# Side-chain chemistry of a minibinder against Halobacteriales RidA

An exposed β-strand beside a helix poses a twofold chemical problem: a binder must satisfy the strand's backbone hydrogen bonds while fitting a neighboring mix of aliphatic, aromatic and charged side chains. The site considered here belongs to the enamine deaminase RidA from Halobacteriales. All structures and effects on binding below are computed predictions, not laboratory measurements.

Target sequence: MRRTTVLRGDAEDPAVANGVVTHHPDHDRVRLSGMTWPEGTPAEQARHLLAYVETLLEREVGGEMADVTYLRFFLREGHADEATREAIEAVEREFFEAPALPGTTMVGVADLLVEGPAFELEVEAMVPTRDREVETRRLSPGPDGTDRGR

Starting 72-residue minibinder: MKEKPFVWLSYRVKYKGQDYLLFVALPSDDPEDIEKAEAAGEAILKAFGEDPNPQEVLKALGKAAREIAENR

A model of the two together, with the target as the first chain:
């Protein structure tokens, strides 16, 4: 089985991957380990994490946020409330549109294993194989110029 | 509160026949810092050579990004 392992920085000697991309004949499956952002409001945390997901899909897998199939939010006790749900949902509307809305689970948990985050987020995506080259490394030429001439 | 500016940098390496995607946060969206971080990452990947251990590469990339952002 072909796979690509995702590692996200600042973890000291991580025991597990931060995600796995599994390569299938007609699609890639992306599964991201539970993620947190250490500071900010729940909305700010959600925006940072979903921006990370978008970067991974667009730049490295040749996908887009419409390829996200499922989101799982584990809300810390004290944030498992309607205000947090609404704040996160408002951010989701910045990243997702009908008809390509992901399935979503949002549940309260007793605690997270880290201080700071209001929630932990798991993500799953299914990226169809496309005709064009999908290598999105920084060294690839791009119309916006961010990857040119490196 | 305002959101902190940052950029995700990404790199691809192969180690023992397996593909890895490495993501590093640069706590800056300043184009000069981004350019420096990209140049540092390229140099780091080159220095590791063939079959680089992805965790060791990731540590080096993260350290370089933090130093660039802190030295502004």
């Amino acid at each position: 089985m072909r796979r690509t392992t995702v590692l996200r920085g600042d973890a000291e000697d991580p025991a597990v991957a931060n995600g796995v991309v599994t390569h299938h004949p007609d699609h890639d499956r992306v599964r991201l380990s539970g993620m947190t952002w250490p500071e900010g409001t729940p909305a700010e945390q959600a925006r940072h994490l979903l921006a990370y997901v978008e970067t991974l899909l667009e730049r490295e897998v040749g996908g887009e946020m419409a390829d996200v199939t499922y989101l799982r939010f584990f809300l810390r006790e004290g944030h498992a409330d309607e205000a947090t749900r609404e704040a996160i949902e408002a951010v989701e509307r910045e990243f997702f549109e009908a008809p390509a809305l992901p399935g979503t689970t949002m549940v309260g948990v007793a605690d997270l294993l880290v201080e700071g985050p209001a929630f932990e987020l798991e993500v799953e995506a299914m990226v169809p194989t496309r005709d064009r080259e999908v290598e999105t490394r920084r060294l690839s030429p791009g119309p916006d110029g961010t990857d040119r001439g490196r | 509160m305002k959101e902190k500016p940052f950029v995700w940098l990404s790199y691809r390496v192969k180690y023992k026949g397996q593909d890895y995607l490495l993501f590093v946060a640069l706590p800056s969206d300043d184009p000069e810092d981004i350019e420096k971080a990209e140049a540092a990452g390229e140099a780091i990947l080159k220095a590791f050579g063939e079959d680089p251990n992805p965790q060791e590469v990731l540590k080096a990339l993260g350290k370089a990004a933090r130093e660039i952002a802190e030295n502004r």

The binder's second strand pairs with target Thr5, Leu7 and Gly9, and both binder strands present side chains to the target helix bearing His48, Tyr52, Leu56 and Glu60. All mutations are in the binder, and each mutant is built on and compared with the parent sequence, meaning the best design so far.

## The interface rim

Once Lys4Val and Tyr11Trp are made, the predicted interaction stays about as it is in the parent sequence, which is retained. Loop residue 4 loses its salt bridge to target Glu39, and Trp11, on the first strand, only grazes target Glu60. The salt bridge appears dispensable.

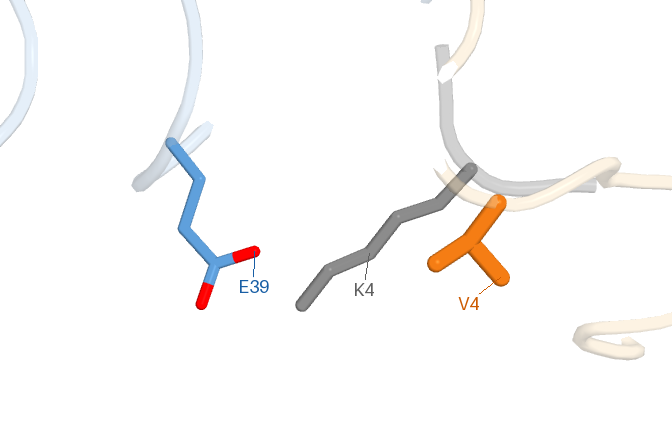
Lys4Val beside target Glu39, with the old side chain gray, the new one orange and the target blue. Each close-up shows one of several predicted models, with close polar atoms joined by dashes; the discussion ignores those that don't recur across predictions.

Per the model, Arg12Tyr, Glu38Asp and Leu58Phe together probably impair recognition severely. In the parent sequence, binder Arg12 and Glu38 form salt bridges with target Glu60 and Arg150, while Leu58, on the second helix, rests against target residues 7 to 9. The mutant cannot be placed reliably, so no new contacts explain the loss.

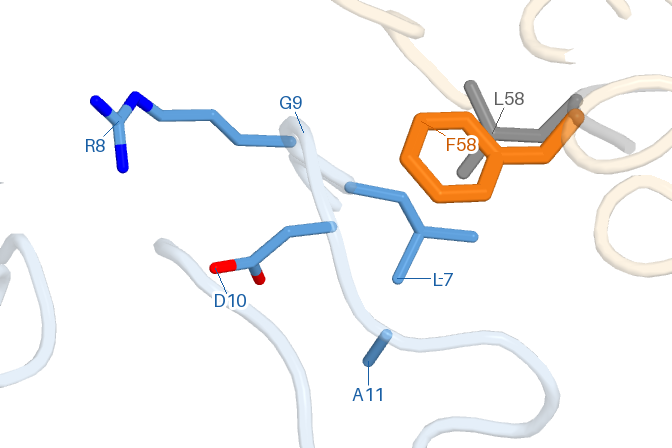
Leu58Phe with target Leu7, Arg8 and Gly9.

Arg12Ile with Gln55Leu is predicted to be unfavorable for binding. On the first strand, Ile12 cannot reproduce arginine's salt bridge and hydrogen bond to target Glu60. On the second helix, Leu55 replaces a hydrogen bond to the target Pro14 backbone with nonpolar contact. The binder also shifts, and either mutation could be responsible.

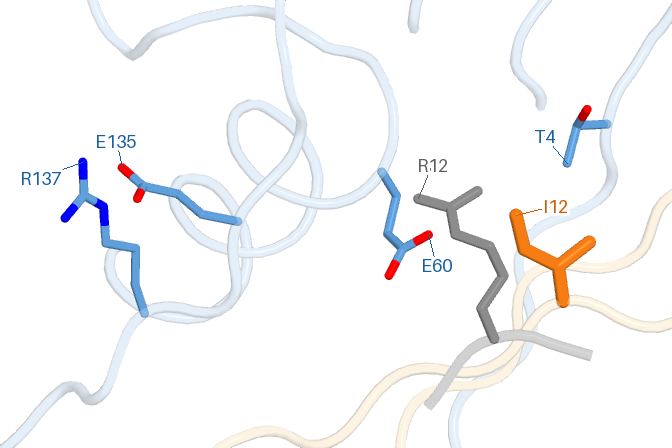
Arg12Ile with target Thr4 and Glu60.

## The paired strand

For Tyr20Leu, Phe23Met and Gln55Lys, the computed binding outlook is strongly negative. On the binder's second strand, residue 20 loses target Leu7 and residue 23 loses target Val6, although its backbone pairing persists. A new salt bridge from Lys55 to target Asp13 apparently cannot offset the removal of both aromatic rings.

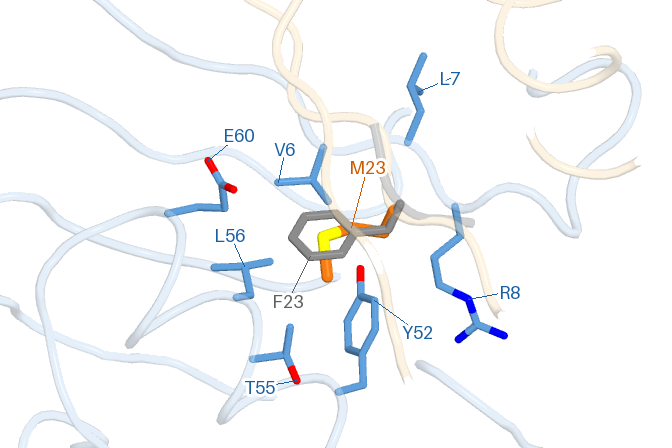
Phe23Met with target Val6, Tyr52, Thr55 and Leu56.

Carrying Leu21Met and Leu22Tyr, the binder forms a far weaker predicted interaction than the parent sequence does. Leu21 ordinarily lies against target Thr4, Val6 and Glu60, and Leu22 against target Leu7. No dependable arrangement emerges for the mutant, so disturbed strand pairing is only a conjecture.

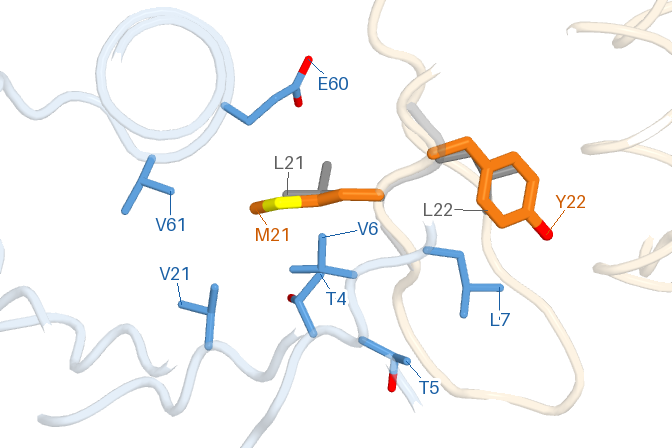
Leu21Met and Leu22Tyr with target Thr4, Val6, Leu7 and Glu60.

Once Leu9Arg, Leu21His and Phe23Asn are made, the modelled interaction is severely undermined. Binder Leu9 has no persistent target contact, but Leu21 and Phe23 together cover target Val6, Tyr52 and Leu56. Polar replacements plausibly suit this hydrophobic surface poorly, although the mutant's placement is too uncertain to show it.

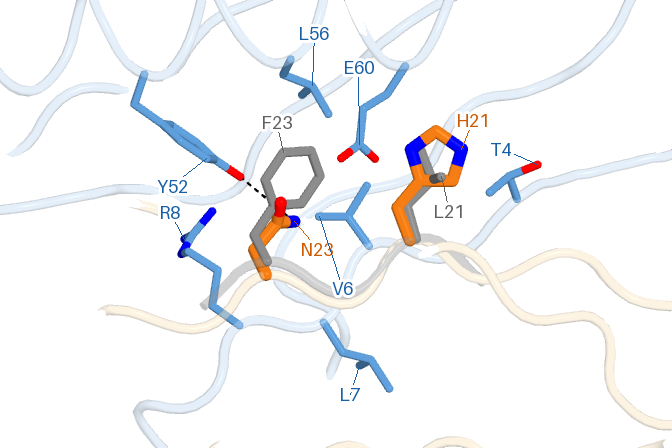
Phe23Asn and Leu21His with target Val6, Tyr52 and Leu56.

Per the model, Leu21Phe, Phe23Met and Glu38Tyr probably enhance recognition. Phe21 keeps leucine's contacts and, with the binder repositioned, also reaches target Val21 and Leu56. Met23 gives up target Val6 but retains Arg8, Tyr52, Thr55 and Leu56. On the first helix, residue 38 exchanges its salt bridge to target Arg150 for contact with Ser140. Fuller packing between the target's strand and helix is a reasonable explanation, though Phe21 is not tested alone. This mutant becomes the parent sequence.

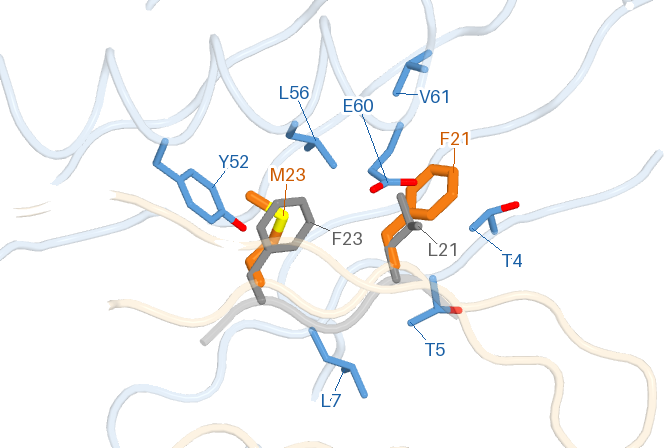
Phe23Met and Leu21Phe with target Thr4, Tyr52, Leu56 and Glu60.

## The helix face around target His48

Trp8His with Gly62Asp is predicted to be favorable for binding. On the first strand, the smaller His8 relinquishes target Arg8 and Trp37, but keeps a hydrogen bond to the target His48 backbone and adds one to Tyr52. Asp62, on the second helix, merely brushes target Gly9. The added hydrogen bond may compensate for lost packing, but the contributions cannot be separated. Both mutations are carried forward.

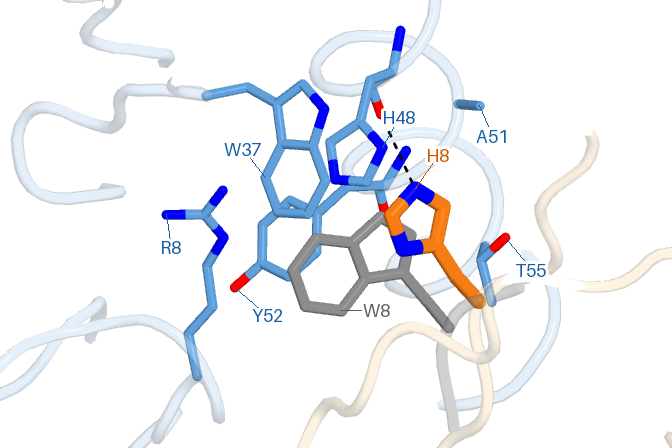
Trp8His with target Arg8, Trp37, His48 and Tyr52.

For His8Trp and Ala25Phe, the computed binding outlook is likely positive. The restored tryptophan regains target Arg8 and Trp37 as the binder shifts. On the second strand, where alanine scarcely reaches target His48, Phe25 lies against both His48 and Trp37, suggesting a useful aromatic cluster. This mutant becomes the parent sequence, with Asp62 retained.

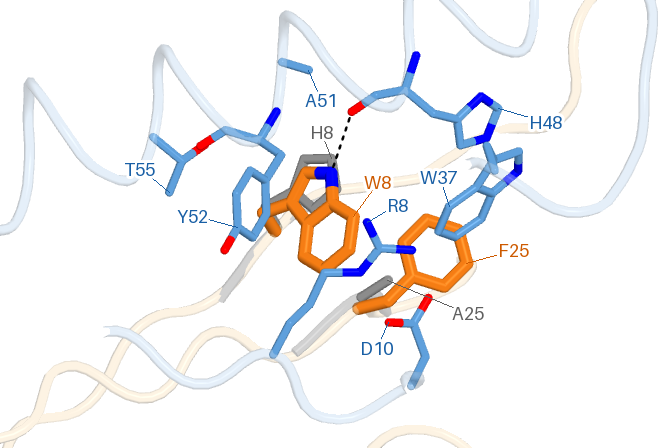
His8Trp and Ala25Phe with target Trp37, His48 and Tyr52.

## The groove between strand and helix

Carrying Phe21Arg and Leu58Met, the binder is expected to interact far more weakly than the parent sequence. Met58 preserves leucine's contacts with target residues 7 to 9. Arg21 gains a salt bridge to target Glu60 but abandons Val6, Val21 and Leu56, which suggests that charge pairing cannot replace hydrophobic filling here.

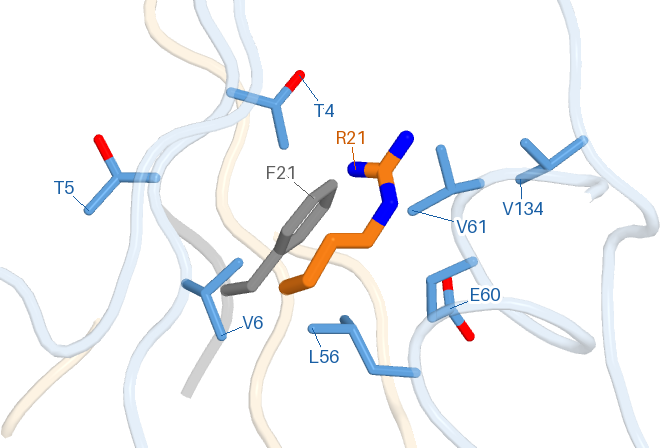
Phe21Arg with target Val6, Leu56 and Glu60.

Once Phe6Asp and Phe21Met are made, the predicted interaction is greatly weakened. Met21 keeps most of the ring's partners but misses target Leu56. In the binder loop, Asp6 still meets target His48 but loses Ala51, and binder Trp8 parts from target Arg8. Reduced nonpolar coverage at either mutated position could account for the decline.

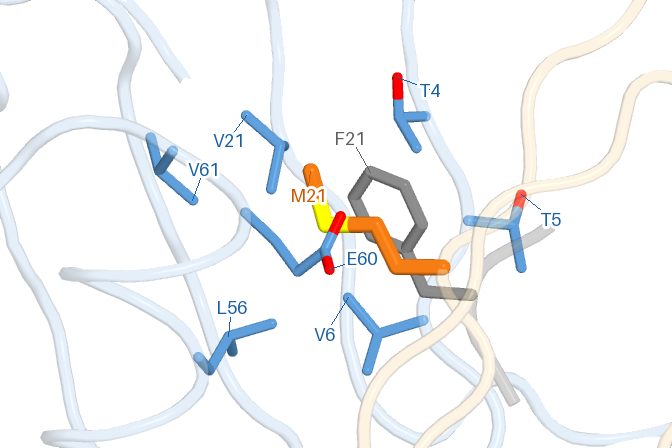
Phe21Met with target Val6, Val21 and Leu56.

Per the model, Phe21Leu, Ile34Val and Gln55Val probably impair recognition. Residue 34, on the first helix, makes no lasting target contact in either form, and Val55 settles against target Pro14. Leu21 retains target Val6, Leu56 and Glu60 but falls short of Thr4 and Val21, consistent with a groove that prefers the larger ring.

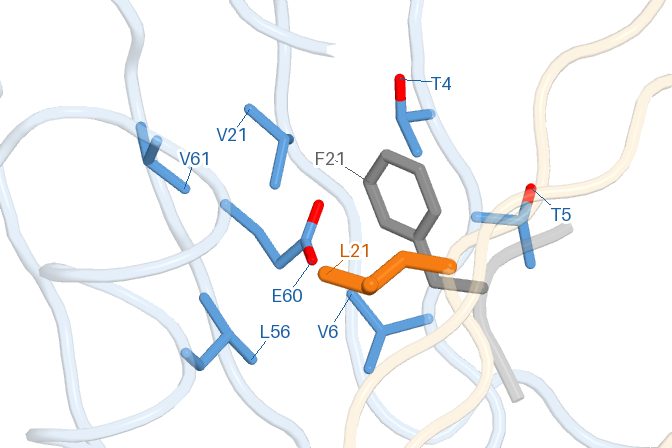
Phe21Leu with target Thr4, Val6, Val21 and Leu56.

Trp8Tyr with Ser10Trp is predicted to be highly unfavorable for binding. Tyr8 loses target Arg8, Trp37 and Thr55. Nearby on the first strand, Trp10 forfeits serine's hydrogen bond to target Glu60 and spreads over Val6, Tyr52, Thr55 and Leu56. The binder shifts and its Met23 loses target Thr55 and Leu56, so the new indole may compete for an already occupied surface.

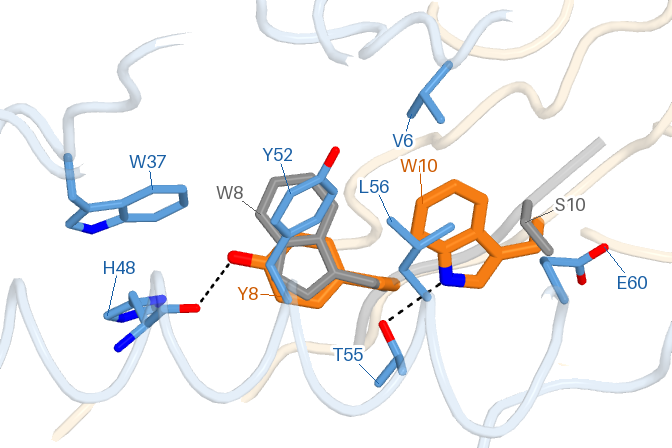
Trp8Tyr and Ser10Trp with target Trp37, Tyr52, Thr55 and Glu60.

## The first strand and its neighbors

For Tyr11Phe and Arg12Tyr, the computed binding outlook is likely neutral, and the parent sequence stands. Residue 11 remains marginal to the interface, while Tyr12 loses both the salt bridge and the hydrogen bond to target Glu60. These seem inessential in this background, hinting that the earlier declines involving position 12 owe something to the accompanying mutations.

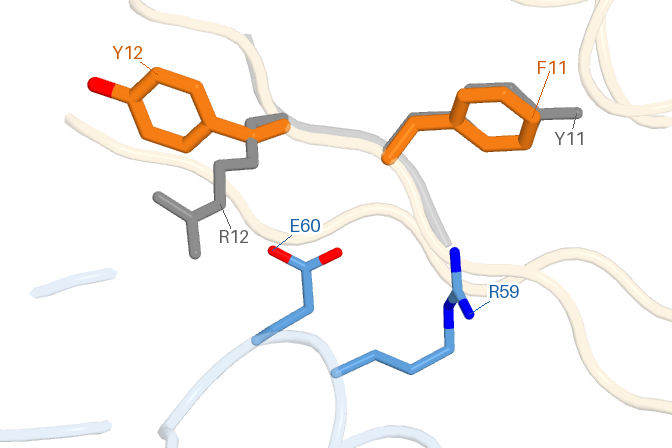
Arg12Tyr and Tyr11Phe with target Arg59 and Glu60.

Carrying Trp8Ile and Met23Val, the binder forms a much weaker modelled interaction than the parent sequence does. Ile8 loses target Arg8, Trp37, Ala51 and the hydrogen bond to His48, while Val23 no longer reaches target Thr55 or Leu56. The displaced binder gains other contacts, including hydrogen bonds to target Arg59 and Gly142, but these β-branched side chains appear too short to cover the helix.

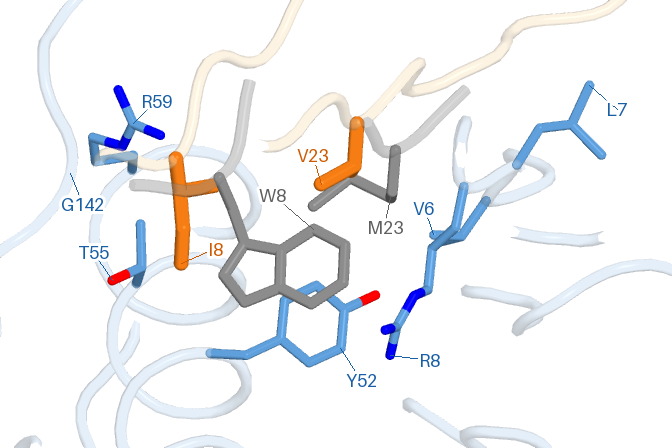
Trp8Ile and Met23Val with target Arg8, Tyr52, Thr55, Arg59 and Gly142.

Once Phe6Met, Phe21Gln and Phe25Ser are made, the predicted interaction is sharply undermined. Met6 trades target Ala51 for Trp37 as the binder moves. Gln21 hydrogen-bonds to the target Leu56 backbone but loses Thr4, Val6 and Val21, and Ser25 leaves target His48 and only skims Trp37. Removing three rings probably sacrifices more packing than the new hydrogen bond repays.

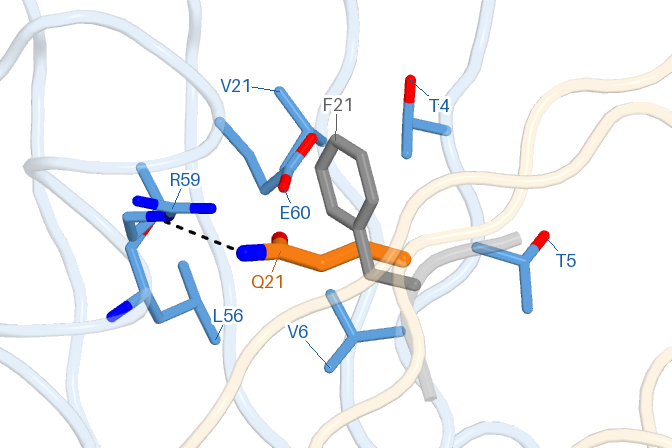
Phe21Gln with target Thr4, Val6, Val21 and Leu56.

## The whole interface

The best design carries Leu21Phe, Phe23Met, Ala25Phe, Glu38Tyr and Gly62Asp, and its predicted binding is far better than that of the starting design.

Final sequence: MKEKPFVWLSYRVKYKGQDYFLMVFLPSDDPEDIEKAYAAGEAILKAFGEDPNPQEVLKALDKAAREIAENR

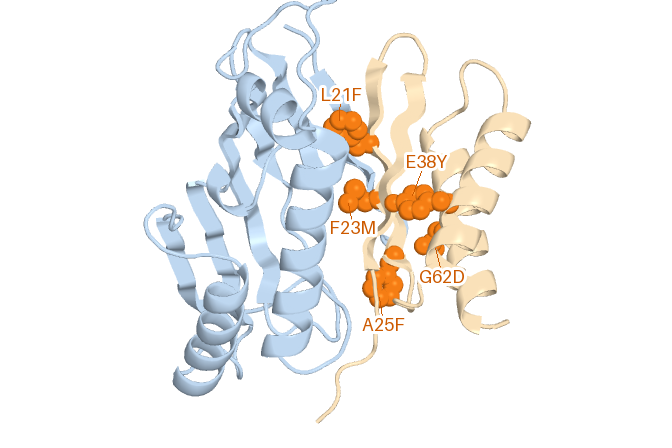
The final complex, with the target pale blue, the binder pale orange and side chains that differ from the start as orange spheres.

The predictions favor a binder whose residues 19, 21 and 23 pair through their backbones with target Thr5, Leu7 and Gly9, while binder Tyr20, Leu22, Pro54 and Leu58 surround target Leu7. The most consistent preference is for phenylalanine at position 21, reaching target Val6, Val21 and Leu56. Every mutant that replaces it fares worse, although each also carries other mutations.

Along the target helix, the favored designs have methionine or phenylalanine at position 23, long enough to reach target Thr55 and Leu56, and a small polar serine at position 10. Position 8 accommodates tryptophan or histidine, rings that both pack and hydrogen-bond, and phenylalanines at positions 6 and 25 cover the region around target His48.

Salt bridges from binder positions 4, 12 and 38 appear negotiable. The predictions argue against exchanging the central hydrophobic residues for polar or short side chains, even where a new hydrogen bond or salt bridge forms, and against adding bulk at position 10, where a neighbor already covers the surface.